Student: An arginine on a strand of the target, a cytoplasmic protein from Plesiomonas, meets a cluster of acidic side chains on our antibody Fv. What does this site want from a binder?

Target: MKLNETHVYACSPEQLLPYFTAPERVVAKYQGLKADKVRVMDHEVDGDSVTIATSRDMKNNAPAMLRSVLGDSNRLQQYEQWQLQENYYQCRIKVELVGIPVSIEGTLLITPTAEGCQNQIALDISCGIPFIGGKVTDYIVRDCRALMQSEYRYLQQQISADITTA

Starting design: VH: QVQLVQSGAEVKKPGASVKVSCKASGYTFIYYDINWVRQAPRQGLEWMGMIEPEDGETRYAQKFKDRVTMTRDTSTSTVYMELSSLRSEDTAVYYCARQSRMRWMRPSGYWGQGTLVTVSS VL: DIVMTQTPLSLSVTPGQPASISCRSSESLLDVNGRNFLYWYLHKPGQPPQLLIYLASKRASGVPDRFSGSGSGTDFTLKISRVEAEDVGVYYCMQDFEVPYTFGGGTKVEIK

Computed backbone of the complex, before any changes:
């Protein structure tokens, strides 16, 4: 199942990027979004390539019929491979729920705009659980959209605060 | 460049202890785990345990649980493996090896040079 | 503990000929996402172990494409399509599916 969003920011691509690739910024972001046990699992910079991987625990709002599969909270492991080009940044992203055959894969694309920059997000969400996999996927899509919007608002606030205090 | 540099060879008597160091450089120490693996003469590779440098948590193979202690010093980016109550069968080369904390993405491929520990009466 | 059994214990190979090494685990190494937590190492005299294959079938960085891994669940194979003099050493399979991590007994590869 596909999920596409475009997030816009009043900052340059260079000002936005550290919120995705700098370990301290990424940890602070997820802690600010009320995640538990936020950990950096890998971080490597090699020329124009940045790898960052993290783990975090998130409570879910799953409907009662899905609780036997999803439980009350989930551990998310997220992998991001960034390629830094001259005038845009692109990322391949993969997110998994530990112990649950849910896969979230896709791309992020940060490009400049007249007013600052934008992040174009394209995700493909699937579940390998027989019989109920479609219902799990529907829930994960809604949950993922809500979490992306919360992250978007958080980043807009942090960018505004950083610019004001600088 | 990622490097793991181990302390030098040791000769010990049965009943003594040995403490091998492994100093990490070229990466962020607390983002990766460290395994300890040994090889006795004419034997295969044997996993002894691991340490998570961020919080100091350890997991040991049952065979070594009562004799091994793994510690770290985040200020010097160094891990230590201490093996007590040494026996002649503990004669081996001891390796530290870096492991990614996200097992399904980046493989561990960085090993220390090895430390020979000889236990003889 | 997961027991890892390698066969054969040794191979003597004419240079340029293929080699095949088998590894069997006492429990499945397959996770819910379809990944096999099985690794192949080469241990050459005087050097630390070198990772060749991770997740059963993926070559580590810098490893020649004459090395390939296959298998799933409990049965795994390492193949060398054309053995070269630099491939001499002891090959180990290893699992990190669960603690304690365990190695196979090793397969010594020699040149005739």
């Amino acid at each position: 199942m596909k999920l596409n969003e475009t997030h816009v920011y009043a900052c340059s691509p260079e000002q936005l990027l550290p919120y995705f690739t700098a370990p301290e910024r990424v940890v602070a972001k997820y802690q600010g979004l009320k995640a538990d046990k936020v950990r950096v699992m890998d971080h490597e910079v090699d020329g124009d390539s940045v790898t960052i991987a993290t783990s975090r625990d998130m409570k879910n709002n799953a409907p009662a019929m899905l609780r036997s599969v999803l439980g009350d909270s989930n551990r998310l492991q997220q992998y991001e491979q960034w390629q830094l080009q001259e005038n845009y940044y692109q990322c391949r992203i993969k997110v998994e729920l530990v112990g649950i055959p849910v896969s979230i894969e896709g791309t992020l694309l940060i490009t400049p705009t007249a007013e600052g920059c934008q992040n174009q997000i394209a995700l493909d969400i699937s579940c390998g659980i027989p019989f109920i996999g479609g219902k799990v996927t529907d829930y994960i899509v809604r949950d993922c959209r809500a979490l992306m919007q919360s992250e978007y608002r958080y980043l807009q606030q942090q960018i505004s605060a950083d610019i004001t205090t600088a | 460049q990622v490097q793991l540099v181990q302390s030098g060879a040791e000769v010990k008597k049965p009943g003594a202890s040995v403490k091998v160091s492994c100093k990490a450089s070229g990466y962020t120490f607390i983002y990766y785990d460290i395994n300890w693996v040994r090889q006795a003469p004419r034997q295969g590779l044997e996993w002894m345990g691991m340490i998570e440098p961020e919080d100091g948590e350890t997991r040991y193979a049952q065979k070594f649980k009562d004799r091994v202690t793994m510690t770290r010093d985040t200020s010097t980016s160094t891990v230590y493996m201490e093996l007590s109550s040494l026996r002649s069968e503990d004669t081996a080369v001891y390796y530290c090896a870096r492991q990614s904390r996200m097992r399904w993405m980046r493989p561990s491929g960085y090993w220390g040079q090895g430390t020979l520990v000889t236990v003889s009466s | 503990d997961i027991v890892m059994t390698q066969t054969p214990l040794s191979l003597s190979v004419t240079p340029g000929q293929p080699a095949s090494i088998s590894c069997r685990s006492s429990e499945s190494l397959l996770d819910v996402n379809g990944r096999n937590f099985l690794y192949w190492y080469l241990h050459k005299p005087g050097q630390p172990p070198q990772l060749l294959i991770y997740l059963a079938s993926k070559r580590a960085s810098g490893v020649p494409d004459r090395f390939s891994g296959s298998g799933s669940g409990t049965d795994f194979t390492l193949k060398i399509s054309r053995v070269e003099a630099e491939d001499v050493g002891v090959y180990y399979c290893m699992q990190d599916f669960e603690v304690p991590y365990t190695f196979g007994g090793g397969t010594k590869v020699e040149i005739k």

Tutor: All structures and binding outcomes here are computed, not measured. Numbering runs sequentially along each chain, making that arginine Arg39. I mark binder residues heavy-chain or light-chain; the others are the target's.

Student: How do heavy-chain E52D and light-chain N33H together affect the thermodynamic favourability of binding?

Tutor: It is predicted to go up, and this mutant becomes the running best. The shorter acid keeps its salt bridge to Arg39. Where asparagine only grazes the target, histidine rests against Glu96 and hydrogen-bonds to the backbones of Leu97 and Ile100. That may explain the gain, but neither substitution is tested alone.

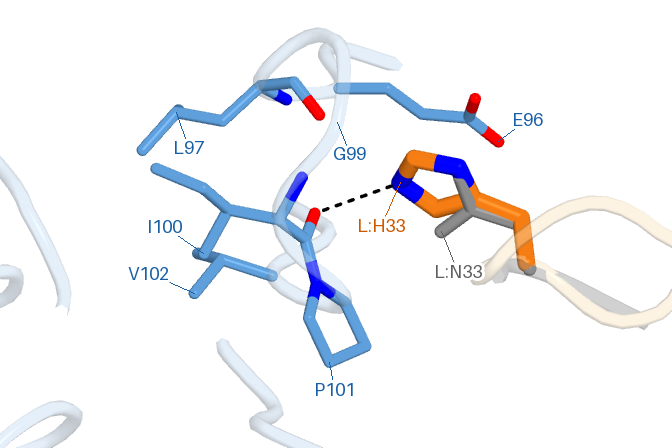
Light-chain N33H, old side chain gray and new orange, with target residues including Glu96, Leu97 and Ile100 in blue. Dashes in these pictures mark polar contacts in a single prediction; the text goes by what most predictions agree on, which may be fewer bonds.

Student: Give me a call on heavy-chain R101M: keep, cut, or indifferent?

Tutor: Indifferent; predicted binding is flat, so arginine stays. Methionine still lies against Arg39 and Met41. It loses a hydrogen bond to the Val40 backbone, perhaps offset by removing a positive charge beside Arg39.

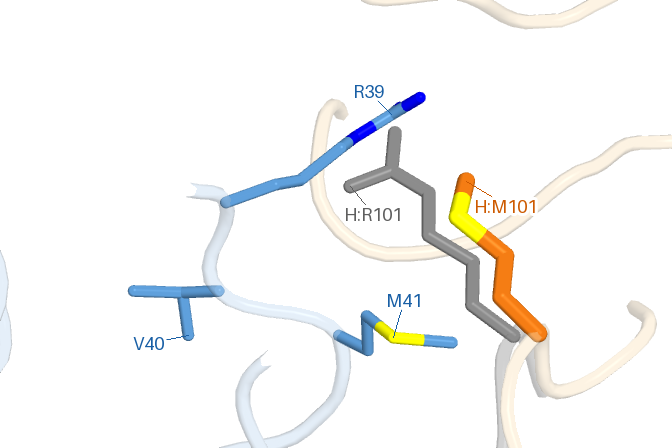
Heavy-chain R101M with target Arg39, Val40 and Met41.

Student: I'm worried heavy-chain R106K might wreck binding. Should I be?

Tutor: No, it seems to leave modelled binding alone, though it isn't carried forward. Arginine forms salt bridges with Asp42 and Glu44, whereas lysine finds no lasting contact. Heavy-chain Arg98 picks up a bridge to Glu44, which may compensate.

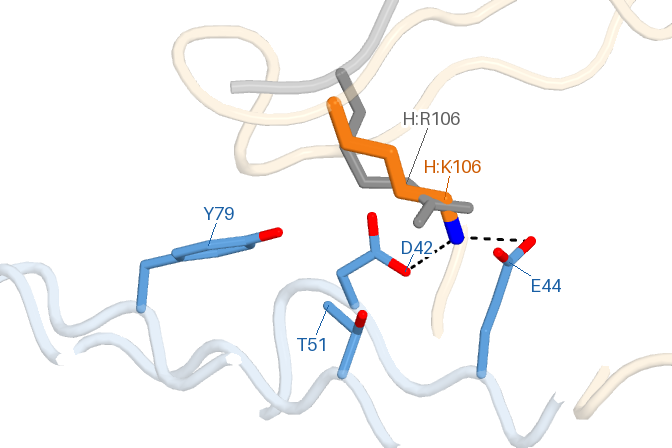
Heavy-chain R106K with target Asp42, Glu44, Thr51 and Tyr79.

Student: Do heavy-chain Y31A and Y32W make the association less stable?

Tutor: Yes, it is predicted to become far less stable. Heavy-chain Tyr31 nestles against Pro23, Val40 and His43, while alanine hardly reaches the target. Tryptophan still touches Asp42 but lacks the hydrogen bond heavy-chain Tyr32 makes there. Either loss could be responsible.

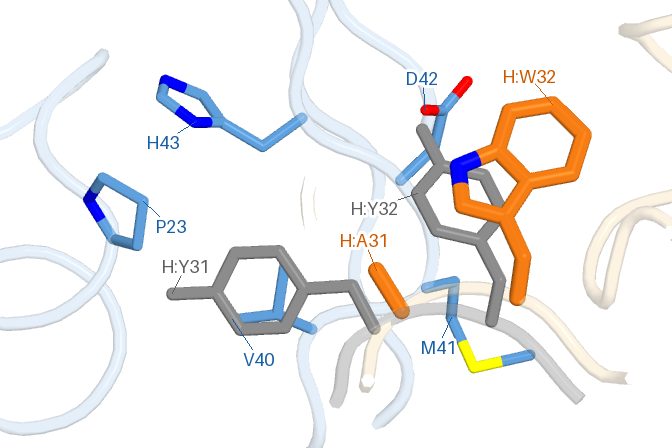
Heavy-chain Y31A and Y32W with target Pro23, Val40, Asp42 and His43.

Student: Suppose heavy-chain M105W and light-chain R35N are introduced. What happens to binding?

Tutor: Little change is expected, and neither is kept. Tryptophan retains methionine's contact with Tyr79, hydrogen-bonds to it, and reaches Arg92 and Lys94. Asparagine trades a salt bridge to Glu96 for a hydrogen bond and removes a positive charge near Lys94. Their separate effects are unknown.

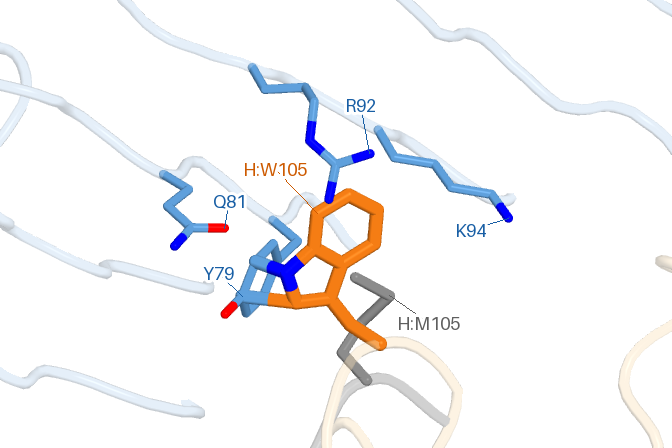
Heavy-chain M105W with target Tyr79, Arg92 and Lys94.

Student: If we swap in heavy-chain E54D, does the binder hold on any differently?

Tutor: Not really; the computed hold is about the same, and glutamate stays. The shorter aspartate loses the salt bridge to Arg39, which suggests that bridge is dispensable while heavy-chain Asp52 supplies another.

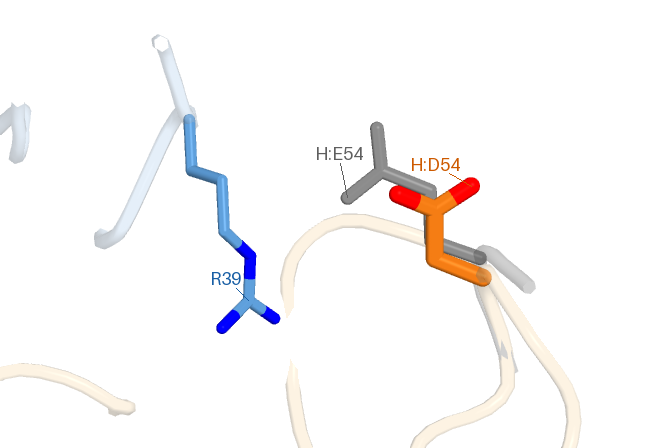
Heavy-chain E54D with target Arg39.

Student: How is the favourability of binding affected by heavy-chain R101W with M105I?

Tutor: It goes down in the prediction. Tryptophan lies against Arg39 and Met41 but drops the hydrogen bond to Val40. Isoleucine keeps the Tyr79 contact and adds Asp42. This mutant alone can't apportion the loss.

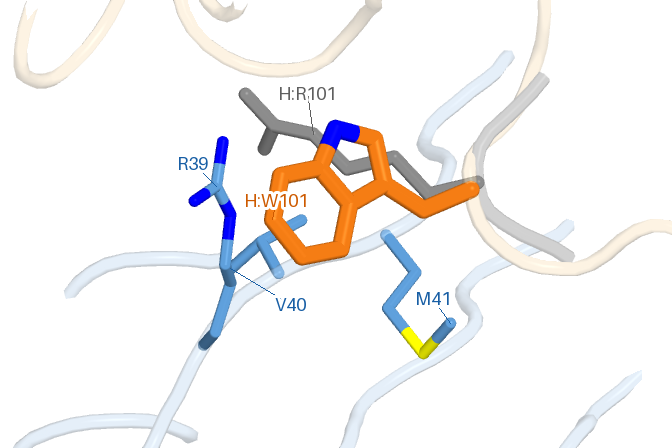
Heavy-chain R101W, from the paired substitutions, with target Arg39, Val40 and Met41.

Student: And heavy-chain R101W alone: keep, cut, or indifferent?

Tutor: Cut; predicted binding worsens, so tryptophan suffices to do harm. It keeps and loses the same partners as the tolerated methionine, so contacts don't explain the difference. Its rigid bulk may fit poorly.

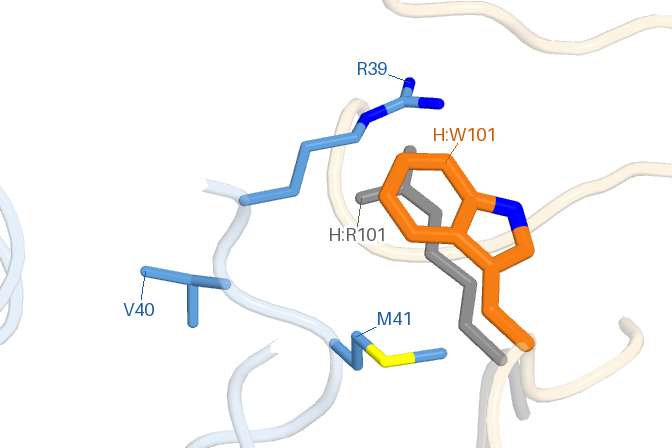
Heavy-chain R101W alone with target Arg39, Val40 and Met41.

Student: Should I worry that heavy-chain W104N might ruin binding?

Tutor: No, computed binding is about level, and the running best stands. Tryptophan's ring leans on Gln77, Lys94 and Glu96. Asparagine gives up that packing but keeps the hydrogen bond to Gln77 and adds one to Glu96, so polar contact may stand in for bulk.

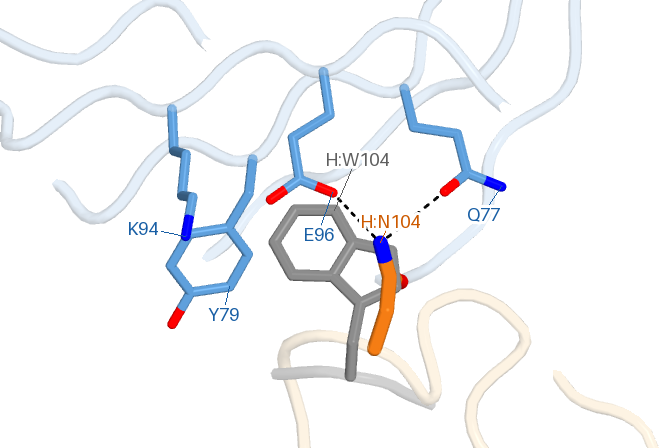
Heavy-chain W104N with target Gln77, Lys94 and Glu96.

Student: Does heavy-chain R101I make the association less stable?

Tutor: Yes, the modelled association weakens. Isoleucine touches Met41 but loses both the Arg39 contact and the Val40 hydrogen bond. With methionine tolerated and tryptophan not, I infer that this position prefers a long, flexible side chain.

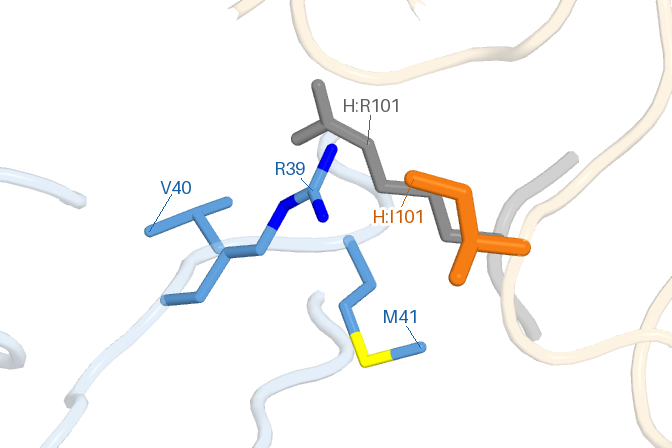
Heavy-chain R101I with target Arg39, Val40 and Met41.

Student: Suppose we introduce heavy-chain R101D and light-chain H33L. What becomes of binding?

Tutor: It is expected to weaken greatly. No reliable bound arrangement emerges, so the new contacts are unknown. Leucine's side chain cannot make histidine's hydrogen bonds to Leu97 and Ile100, and aspartate lacks arginine's reach along Arg39 and Met41. Either or both could matter.

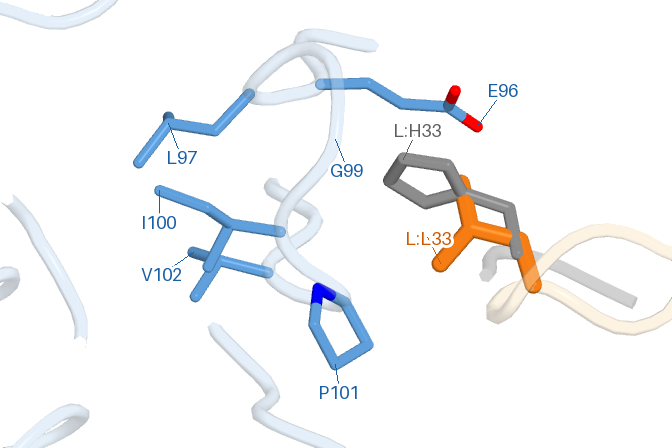
Light-chain H33L, laid onto the earlier design's pose, with target Glu96, Leu97 and Ile100.

Student: With light-chain R35H swapped in, does the binder hold the target differently?

Tutor: Yes, it is predicted to hold on better, and this becomes the running best. Arginine forms a salt bridge with Glu96 but sits near the positive Lys94. Histidine, usually neutral, presses against Glu96 and hydrogen-bonds to it, plausibly without that repulsion. Light-chain His33 also gains a hydrogen bond to Glu96, though light-chain Asp31 now brings a negative charge near that acid.

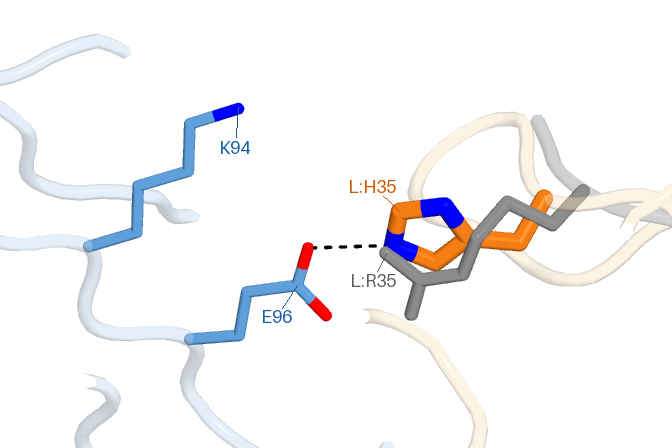
Light-chain R35H with target Lys94 and Glu96.

Student: What do heavy-chain Y31R and Y32T do to the favourability of binding?

Tutor: It is computed to go down. Arginine keeps the Val40 contact but not Pro23 or His43, and threonine loses tyrosine's hydrogen bonds to Asp42 and the His43 backbone. Heavy-chain Ser100 and Arg101 also lose hydrogen bonds to the target, so the tyrosines may help seat CDR-H3.

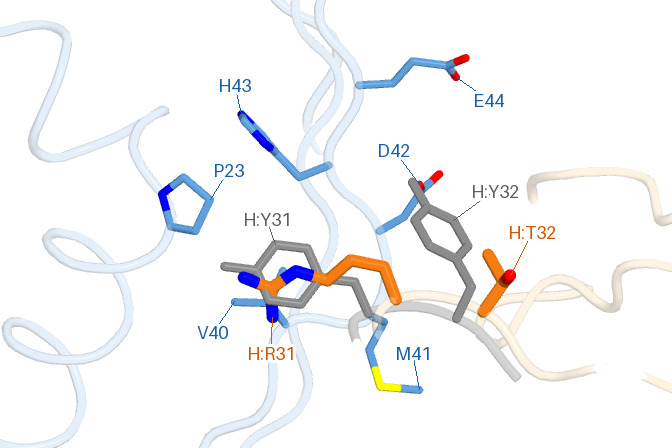
Heavy-chain Y31R and Y32T with target Pro23, Val40, Asp42 and His43.

Student: Your call on heavy-chain M102A: keep, cut, or indifferent?

Tutor: Keep; predicted binding improves, making this the running best. Methionine contacts Met41, Ala53 and Gln77. Alanine instead makes a backbone-to-backbone hydrogen bond with Met41, and heavy-chain Ser100 bonds to that backbone too. Although some hydrogen bonds elsewhere disappear, the smaller side chain may let the loop settle against the strand.

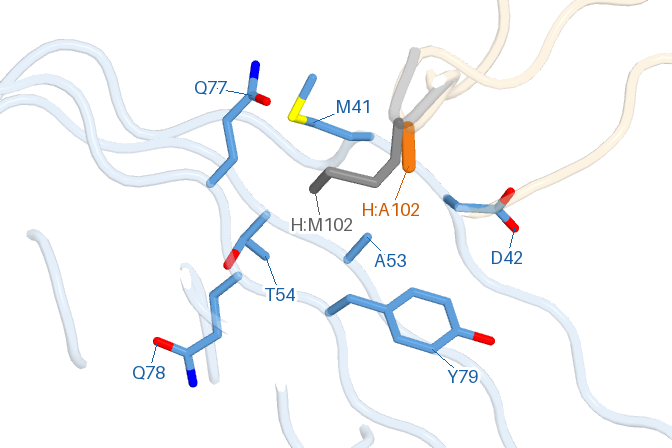
Heavy-chain M102A with target Met41, Ala53 and Gln77.

Student: Which design comes out best overall?

Tutor: The one carrying heavy-chain E52D and M102A with light-chain N33H and R35H. It is predicted to bind far better than the start, with a confidently modelled interface.

Final design: VH: QVQLVQSGAEVKKPGASVKVSCKASGYTFIYYDINWVRQAPRQGLEWMGMIDPEDGETRYAQKFKDRVTMTRDTSTSTVYMELSSLRSEDTAVYYCARQSRARWMRPSGYWGQGTLVTVSS VL: DIVMTQTPLSLSVTPGQPASISCRSSESLLDVHGHNFLYWYLHKPGQPPQLLIYLASKRASGVPDRFSGSGSGTDFTLKISRVEAEDVGVYYCMQDFEVPYTFGGGTKVEIK

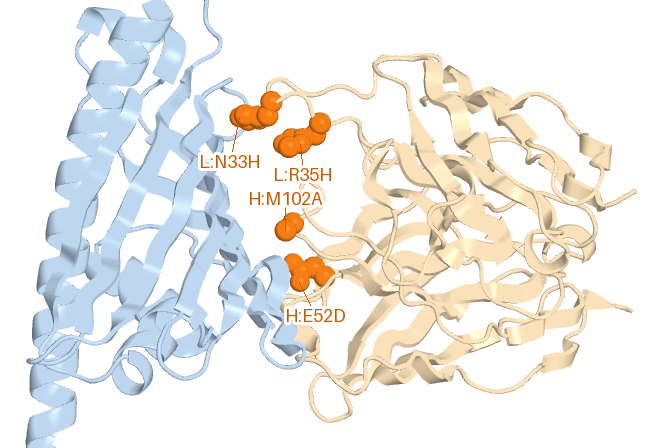
The final complex, target pale blue and binder pale orange, with side chains that differ from the start as orange spheres.

Student: So what does this target want?

Tutor: Along the strand from Arg39 to Glu44, the predictions favour heavy-chain Tyr31 and Tyr32 for aromatic packing and hydrogen bonding, a long, flexible side chain at heavy-chain 101, and a small one at heavy-chain 102. Around Glu96 and the adjoining loop, they favour hydrogen-bonding histidines at light-chain 35 and probably light-chain 33, whose gain comes paired with heavy-chain Asp52 facing Arg39.

Heavy-chain 54, 104 and 106 tolerate the substitutions tried, so a salt bridge or large ring need not be essential. The predictions argue against replacing both tyrosines, putting tryptophan or isoleucine at heavy-chain 101, or combining aspartate there with leucine at light-chain 33.